Researcher: The target is an MGMT family protein from Bacillota, with this sequence: MEPKNPSEPSFAQRVEEALLQVPPGRVVTYGGLALLAGRPRAARAVGMLMARNPYGELLPCHRVVSASGELSSRSFRQEQARRLRAEGVEVVDFHVDLSRYGWDGRSRS

The starting nanobody, numbered sequentially along its chain, is: QVQLVESGGGLVQAGGSLRLSCAASGFTFSYYIMAWYRQAPGKEREWVAAINSAGDITKYADSVKGRFTISRDNAKNTVYLQMNSLKPEDTAVYYCYVNAGSRYWGQGTQVTVSA

Backbone model:
Amino acid sequence: MEPKNPSEPSFAQRVEEALLQVPPGRVVTYGGLALLAGRPRAARAVGMLMARNPYGELLPCHRVVSASGELSSRSFRQEQARRLRAEGVEVVDFHVDLSRYGWDGRSRS
Amino acid sequence: QVQLVESGGGLVQAGGSLRLSCAASGFTFSYYIMAWYRQAPGKEREWVAAINSAGDITKYADSVKGRFTISRDNAKNTVYLQMNSLKPEDTAVYYCYVNAGSRYWGQGTQVTVSA
């Protein structure tokens, strides 16, 4: 739901800004982004935002995975795997180990 | 009411430059990612460049990397596209874009690059 007060960011903005903070070599789940954006039960809405991404490669959507660590749709997952591997993420059978590569919302250098 | 108004298009010879502007109103501009798209005759509208809300992260389509620069001035509610080394294949209508609850497009500005 879009905020009626234009001085506060929308949910979509909060998702987008949270995603921009995910560093190379880390991944986040759809639910994790929903939580970081302030609506923890809105994972499906995050999924729709990622599918409709109008900003090209600006948003690192390749860093978003399912709750099990599975890469996204079959049409994108090979490219997603390539981009994640280029960032040092191990991808096995289109899955990422969230215990190793999951990002919890904290900055790392 | 959200409005996006592009300007700066025109006719230019190959190798030339143009600077497009998009004046934005009706929303808190500094909160939003902005993008440029273009649409050549008979083709689908394609993404060209995008810039984050703070203006410090930019990305470009491969076809324009190194030639185009997106920038923004949050004090003036304006996003820019500096287009250098223009080629005939850059000929298109250029559109400014924002997702501010709904998807909003400007009217577009025509860029024509002659050989």

Modeller: Every structure and binding verdict here comes from computation rather than experiment.

Researcher: The first candidate is Tyr32→Phe in CDR1, where the tyrosine rests against the target's Gln13. Should I expect it to boost binding?

Modeller: No, a decline is predicted, so the starting design remains our template, the best so far. No reliable binding pose emerges. Only the hydroxyl is removed, so it may matter beside polar Gln13, although it makes no clear hydrogen bond.

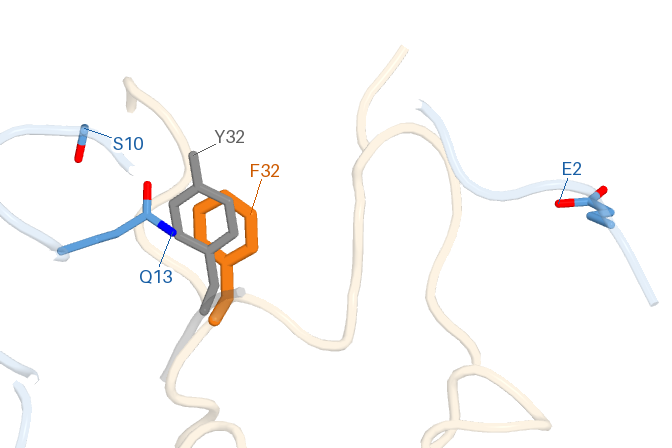
Tyr32→Phe, with the old side chain gray, the new one orange, and target residues Glu2, Ser10 and Gln13 blue. In every panel, a dashed line is a polar contact in that particular model; some don't hold up in repeat predictions, and the text doesn't count them.

Researcher: CDR1's Thr28 hydrogen-bonds to the backbone of target Pro6. Any binding penalty from Thr28→Val?

Modeller: None; it's a predicted bonus, and Val28 joins the template. Valine gives up the bond but lies against the target's Asn5 and Pro6. Its similarly shaped, nonpolar branch probably suits the proline ring.

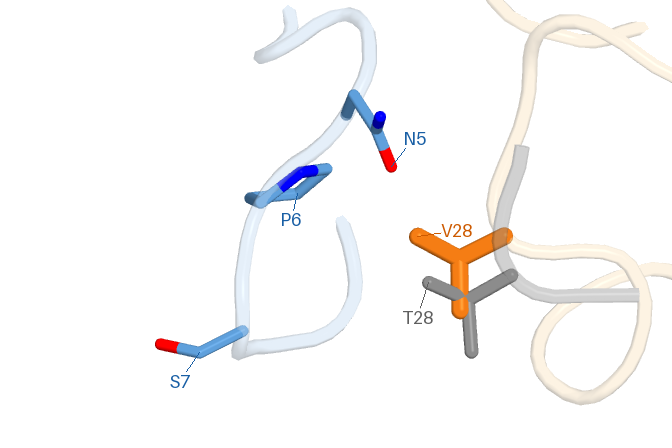
Thr28→Val with target Asn5, Pro6 and Ser7.

Researcher: Tyr31, also in CDR1, covers target Ser7, Glu8 and Pro9. It hydrogen-bonds to Ser7's backbone and, through its own backbone, to Gln13. Is Tyr31→Leu stronger or weaker?

Modeller: Much weaker in the prediction, with no dependable pose. Leucine has neither the flat ring nor the hydroxyl, and this target loop may need both.

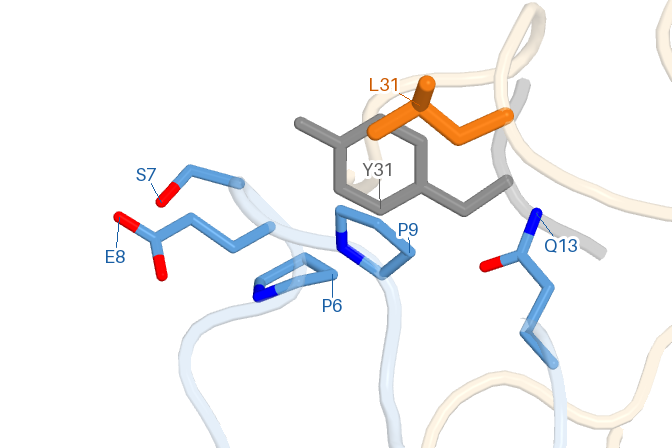
Tyr31→Leu with target Pro6 to Pro9 and Gln13.

Researcher: Gly101 in CDR3 has no lasting contact with the target. Should I expect a boost from Gly101→Ile?

Modeller: No, expect a steep decline. The model cannot place this candidate convincingly, and there is no lost contact to explain why.

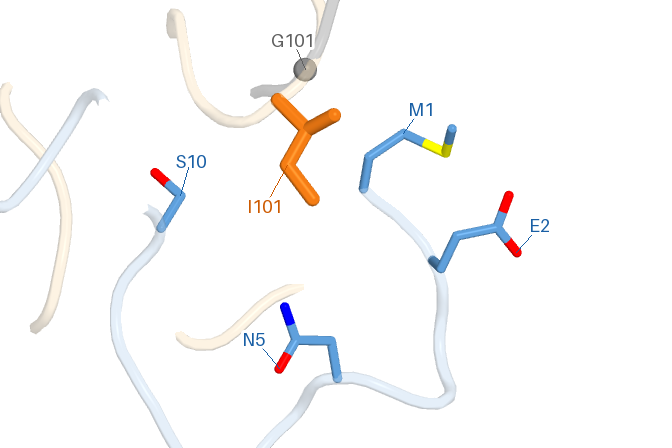
Gly101→Ile with target Met1, Glu2, Asn5 and Ser10.

Researcher: Tyr31→Phe keeps the ring that lies along the target's Ser7 to Pro9. Any penalty?

Modeller: Yes, a predicted penalty. Phenylalanine covers the same residues, but the hydrogen bonds to Ser7 and Gln13 disappear. That suggests the hydroxyl helps anchor the ring.

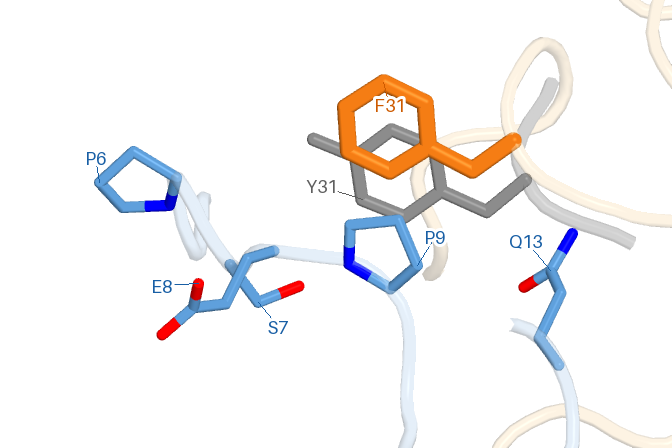
Tyr31→Phe with target Pro6 to Pro9 and Gln13.

Researcher: CDR2's Ala50 touches target Tyr55 and Leu58. Pick the word for Ala50→Leu: stronger or weaker?

Modeller: Stronger, by a large predicted margin, and the template takes it. Leucine keeps both contacts and reaches the target's Leu20, probably filling a hydrophobic space that alanine left open.

The pose also shifts. The binder gains hydrogen bonds from Tyr31 to Pro6's backbone and from Ser53's backbone to Glu17, and its Trp47 meets Leu58. It loses Tyr31's bond to Gln13, Tyr37's bond to Pro54 and Ile33's contact with Leu58.

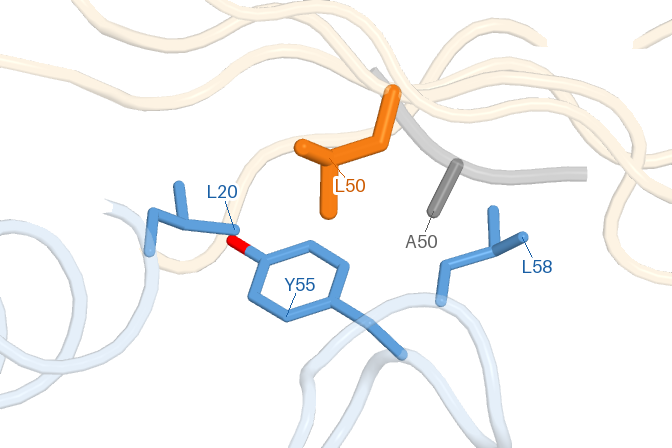
Ala50→Leu with target Leu20, Tyr55 and Leu58.

Researcher: In this template, Tyr31 hydrogen-bonds to the target backbone at Pro6, Ser7 and Glu8, and leans on Glu8 and Pro9. Should Tyr31→Leu boost binding here?

Modeller: No, expect a sharp drop. Leucine still touches Glu8 and Pro9, and its backbone bonds to Gln13. However, its side chain cannot hydrogen-bond to the loop, which is the likely cost.

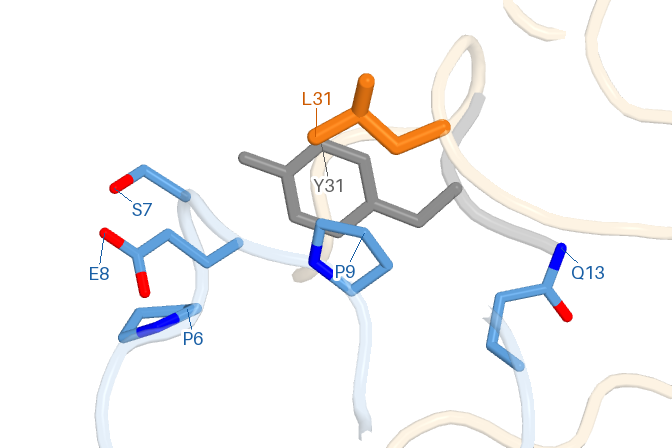
Tyr31→Leu on the Leu50 template, with target Pro6 to Pro9 and Gln13.

Researcher: CDR3's Arg103 now hydrogen-bonds to the backbone of target Arg52 and sits against Pro54. Any penalty from Arg103→Met?

Modeller: Yes, the model gives it a penalty. Methionine holds no persistent contact. Although two arginines close together might repel, the bond to the backbone seems to be worth more than removing the charge.

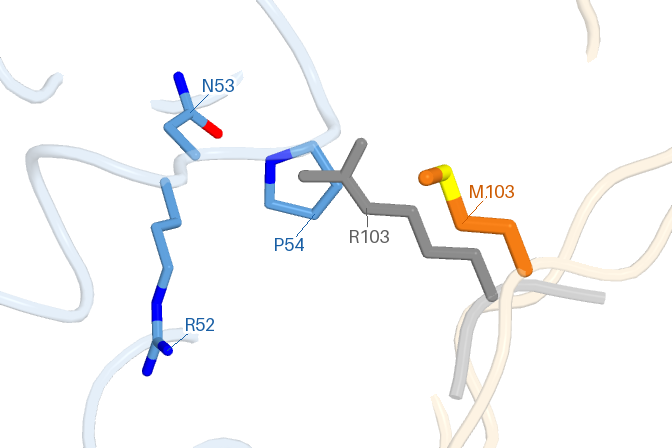
Arg103→Met with target Arg52, Asn53 and Pro54.

Researcher: Tyr31→Ile puts a branched side chain where tyrosine bonds to the target's Pro6 to Glu8. Stronger or weaker?

Modeller: Weaker, as computed. Isoleucine contacts Ser7, Glu8 and Pro9 and makes the backbone bond to Gln13, but the bonds to the loop are gone. The binder's Tyr97 also leaves Pro54, and its Arg103 releases Arg52. The missing hydroxyl is again a likely cause, though the contacts don't explain why isoleucine suffers less than leucine.

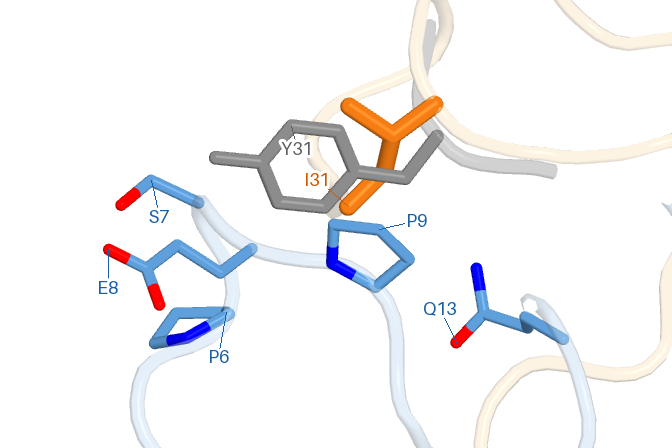
Tyr31→Ile with target Pro6 to Pro9 and Gln13.

Researcher: Lys59 in CDR2 lies on target Leu20 and Leu58, near the similarly charged Arg63. Should I expect Lys59→Tyr to help?

Modeller: No, a large decline is predicted. Tyrosine hydrogen-bonds to Arg63 and Leu20's backbone and touches Leu20 and Pro60, which looks attractive. It does leave Leu58, but the contacts alone don't account for such a fall.

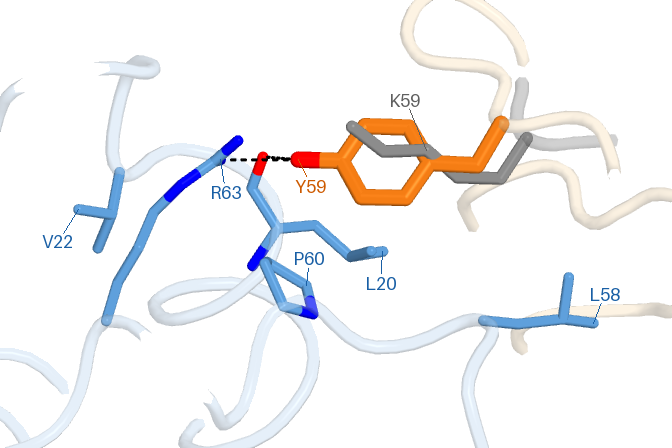
Lys59→Tyr with target Leu20, Val22, Leu58, Pro60 and Arg63.

Researcher: The binder's Asn52, in CDR2, only grazes target Glu17, Leu20 and Gln21. Any penalty from Asn52→Leu?

Modeller: Yes, a modelled penalty. Leucine presses more closely on those residues, and the binder's Lys59 gains a bond to Leu20's backbone. But binder Ala35 and Trp47 lose Tyr55, and Ile57 loses Leu20. The new packing seems to come at the expense of the hydrophobic center.

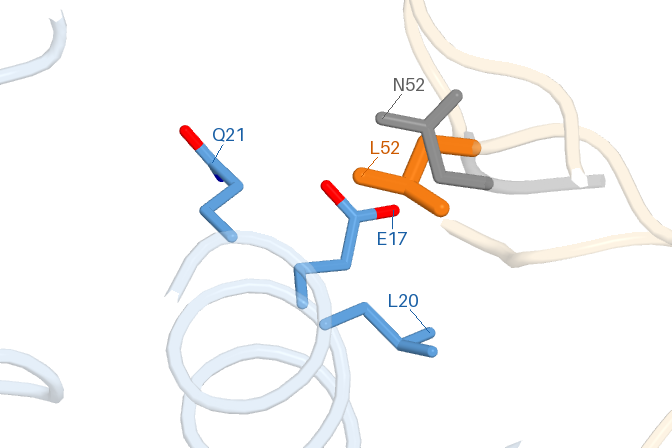
Asn52→Leu with target Glu17, Leu20 and Gln21.

Researcher: Gly101 still has no stable target contact. With Leu50 in place, is Gly101→Ile stronger or weaker?

Modeller: Stronger in this prediction, so Ile101 enters the template. It merely brushes the target's Lys4, hardly enough to explain the gain. The earlier candidate with this mutation differed only in having Ala50, so the effect may depend on the pose that comes with Leu50.

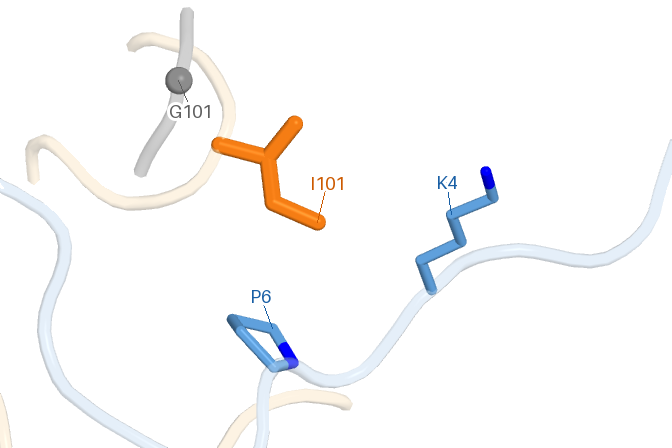
Gly101→Ile on the Leu50 template, with target Lys4 and Pro6.

Researcher: Asn52 still just skims target Glu17, Leu20 and Gln21. Should Asn52→Leu boost binding alongside Ile101?

Modeller: No, expect a heavy loss, this time without a trustworthy pose. Both results suggest that a bulkier, nonpolar side chain fits poorly against this partly polar stretch of helix.

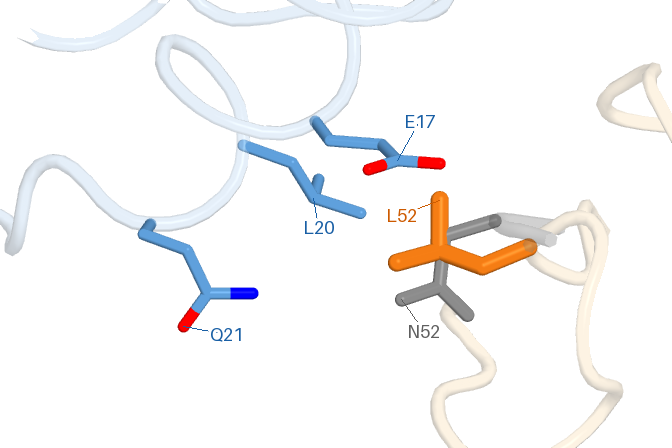
Asn52→Leu on the Ile101 template, with target Glu17, Leu20 and Gln21.

Researcher: Ile101 has only that faint contact with target Lys4. Any penalty from Ile101→Tyr?

Modeller: None predicted, and no bonus either, so the template keeps isoleucine. Tyrosine lies against the target's Glu2, Pro3 and Ser10, while binder Val28 gains contact with Pro6 and Asn99 bonds to Glu16. The end of the target chain may be too mobile to reward extra packing.

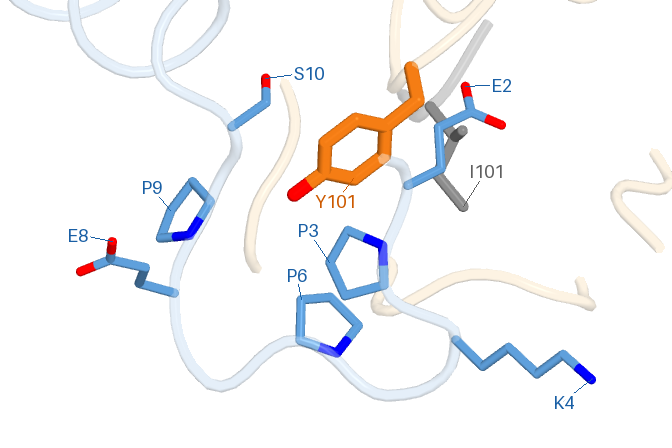
Ile101→Tyr with target Glu2 to Lys4, Pro6 and Glu8 to Ser10.

Researcher: CDR2's Ile57 nestles against target Leu20, Gln21 and Arg108. Stronger or weaker for Ile57→Trp?

Modeller: Far weaker, the model says, and it finds no credible pose. The broad indole ring is probably too large for the space isoleucine occupies.

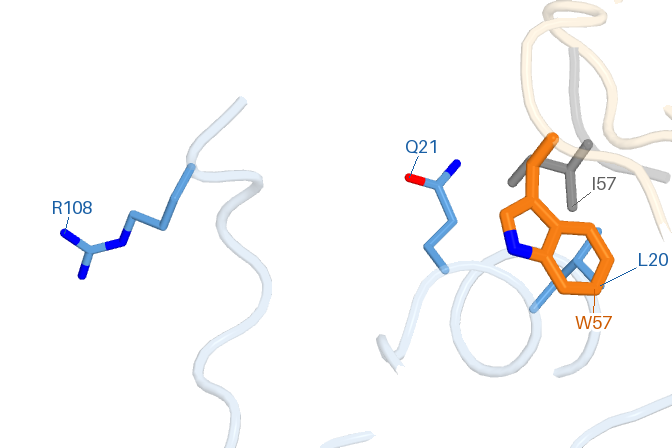
Ile57→Trp with target Leu20, Gln21 and Arg108.

Researcher: Tyr97 in CDR3 rests on target Pro54 and Tyr55. Should I expect a boost from Tyr97→Arg?

Modeller: No, expect a major decline. Arginine hardly reaches Pro54 and loses Tyr55. Binder Ile33 also loses Tyr55, and Trp47 loses its packing and hydrogen bond with Pro54. New contacts from Val28 to Asn5 and Asn99 to Tyr55 don't compensate. A flexible, charged chain is probably a poor substitute for a ring against these two target rings.

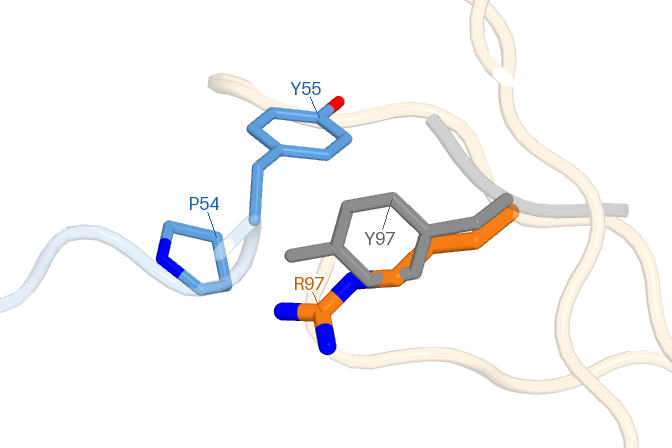
Tyr97→Arg with target Pro54 and Tyr55.

Researcher: Which design comes out best overall?

Modeller: The one carrying Thr28→Val, Ala50→Leu and Gly101→Ile. Its predicted binding is far better than the starting design's, and its interface is modelled with confidence. Its sequence is: QVQLVESGGGLVQAGGSLRLSCAASGFVFSYYIMAWYRQAPGKEREWVALINSAGDITKYADSVKGRFTISRDNAKNTVYLQMNSLKPEDTAVYYCYVNAISRYWGQGTQVTVSA

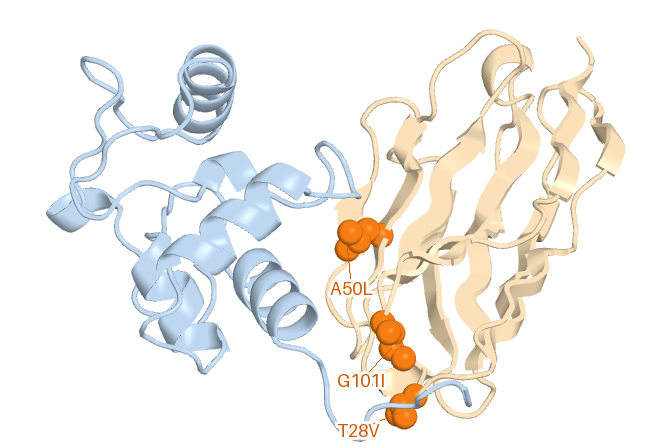
The whole final complex, with the target pale blue, the binder pale orange and the side chains that differ from the start as orange spheres.

Researcher: So what does this target want from a binder?

Modeller: The predictions favor nonpolar and aromatic cover over the target's Leu20, Pro54, Tyr55 and Leu58. Binder Leu50, which brought the largest gain, does this together with Ile33, Ala35, Trp47, Ile57 and Tyr97.

Around that center, they favor side chains that can hydrogen-bond: binder Tyr31 to the backbone at Ser7, Arg103 to the backbone of Arg52, and Ser53, which was never varied, to Glu17. Tyrosine is also preferred to phenylalanine at binder position 32. At the binder's edges, valine is favored over threonine at 28, and isoleucine or tyrosine suits 101, though that benefit appears only with Leu50 present.

They argue against removing the binder's hydroxyls at 31 and 32, and against leucine at 52, tryptophan at 57, tyrosine at 59, arginine at 97 and methionine at 103. Extra contacts, or the removal of a like charge, do not by themselves improve predicted binding.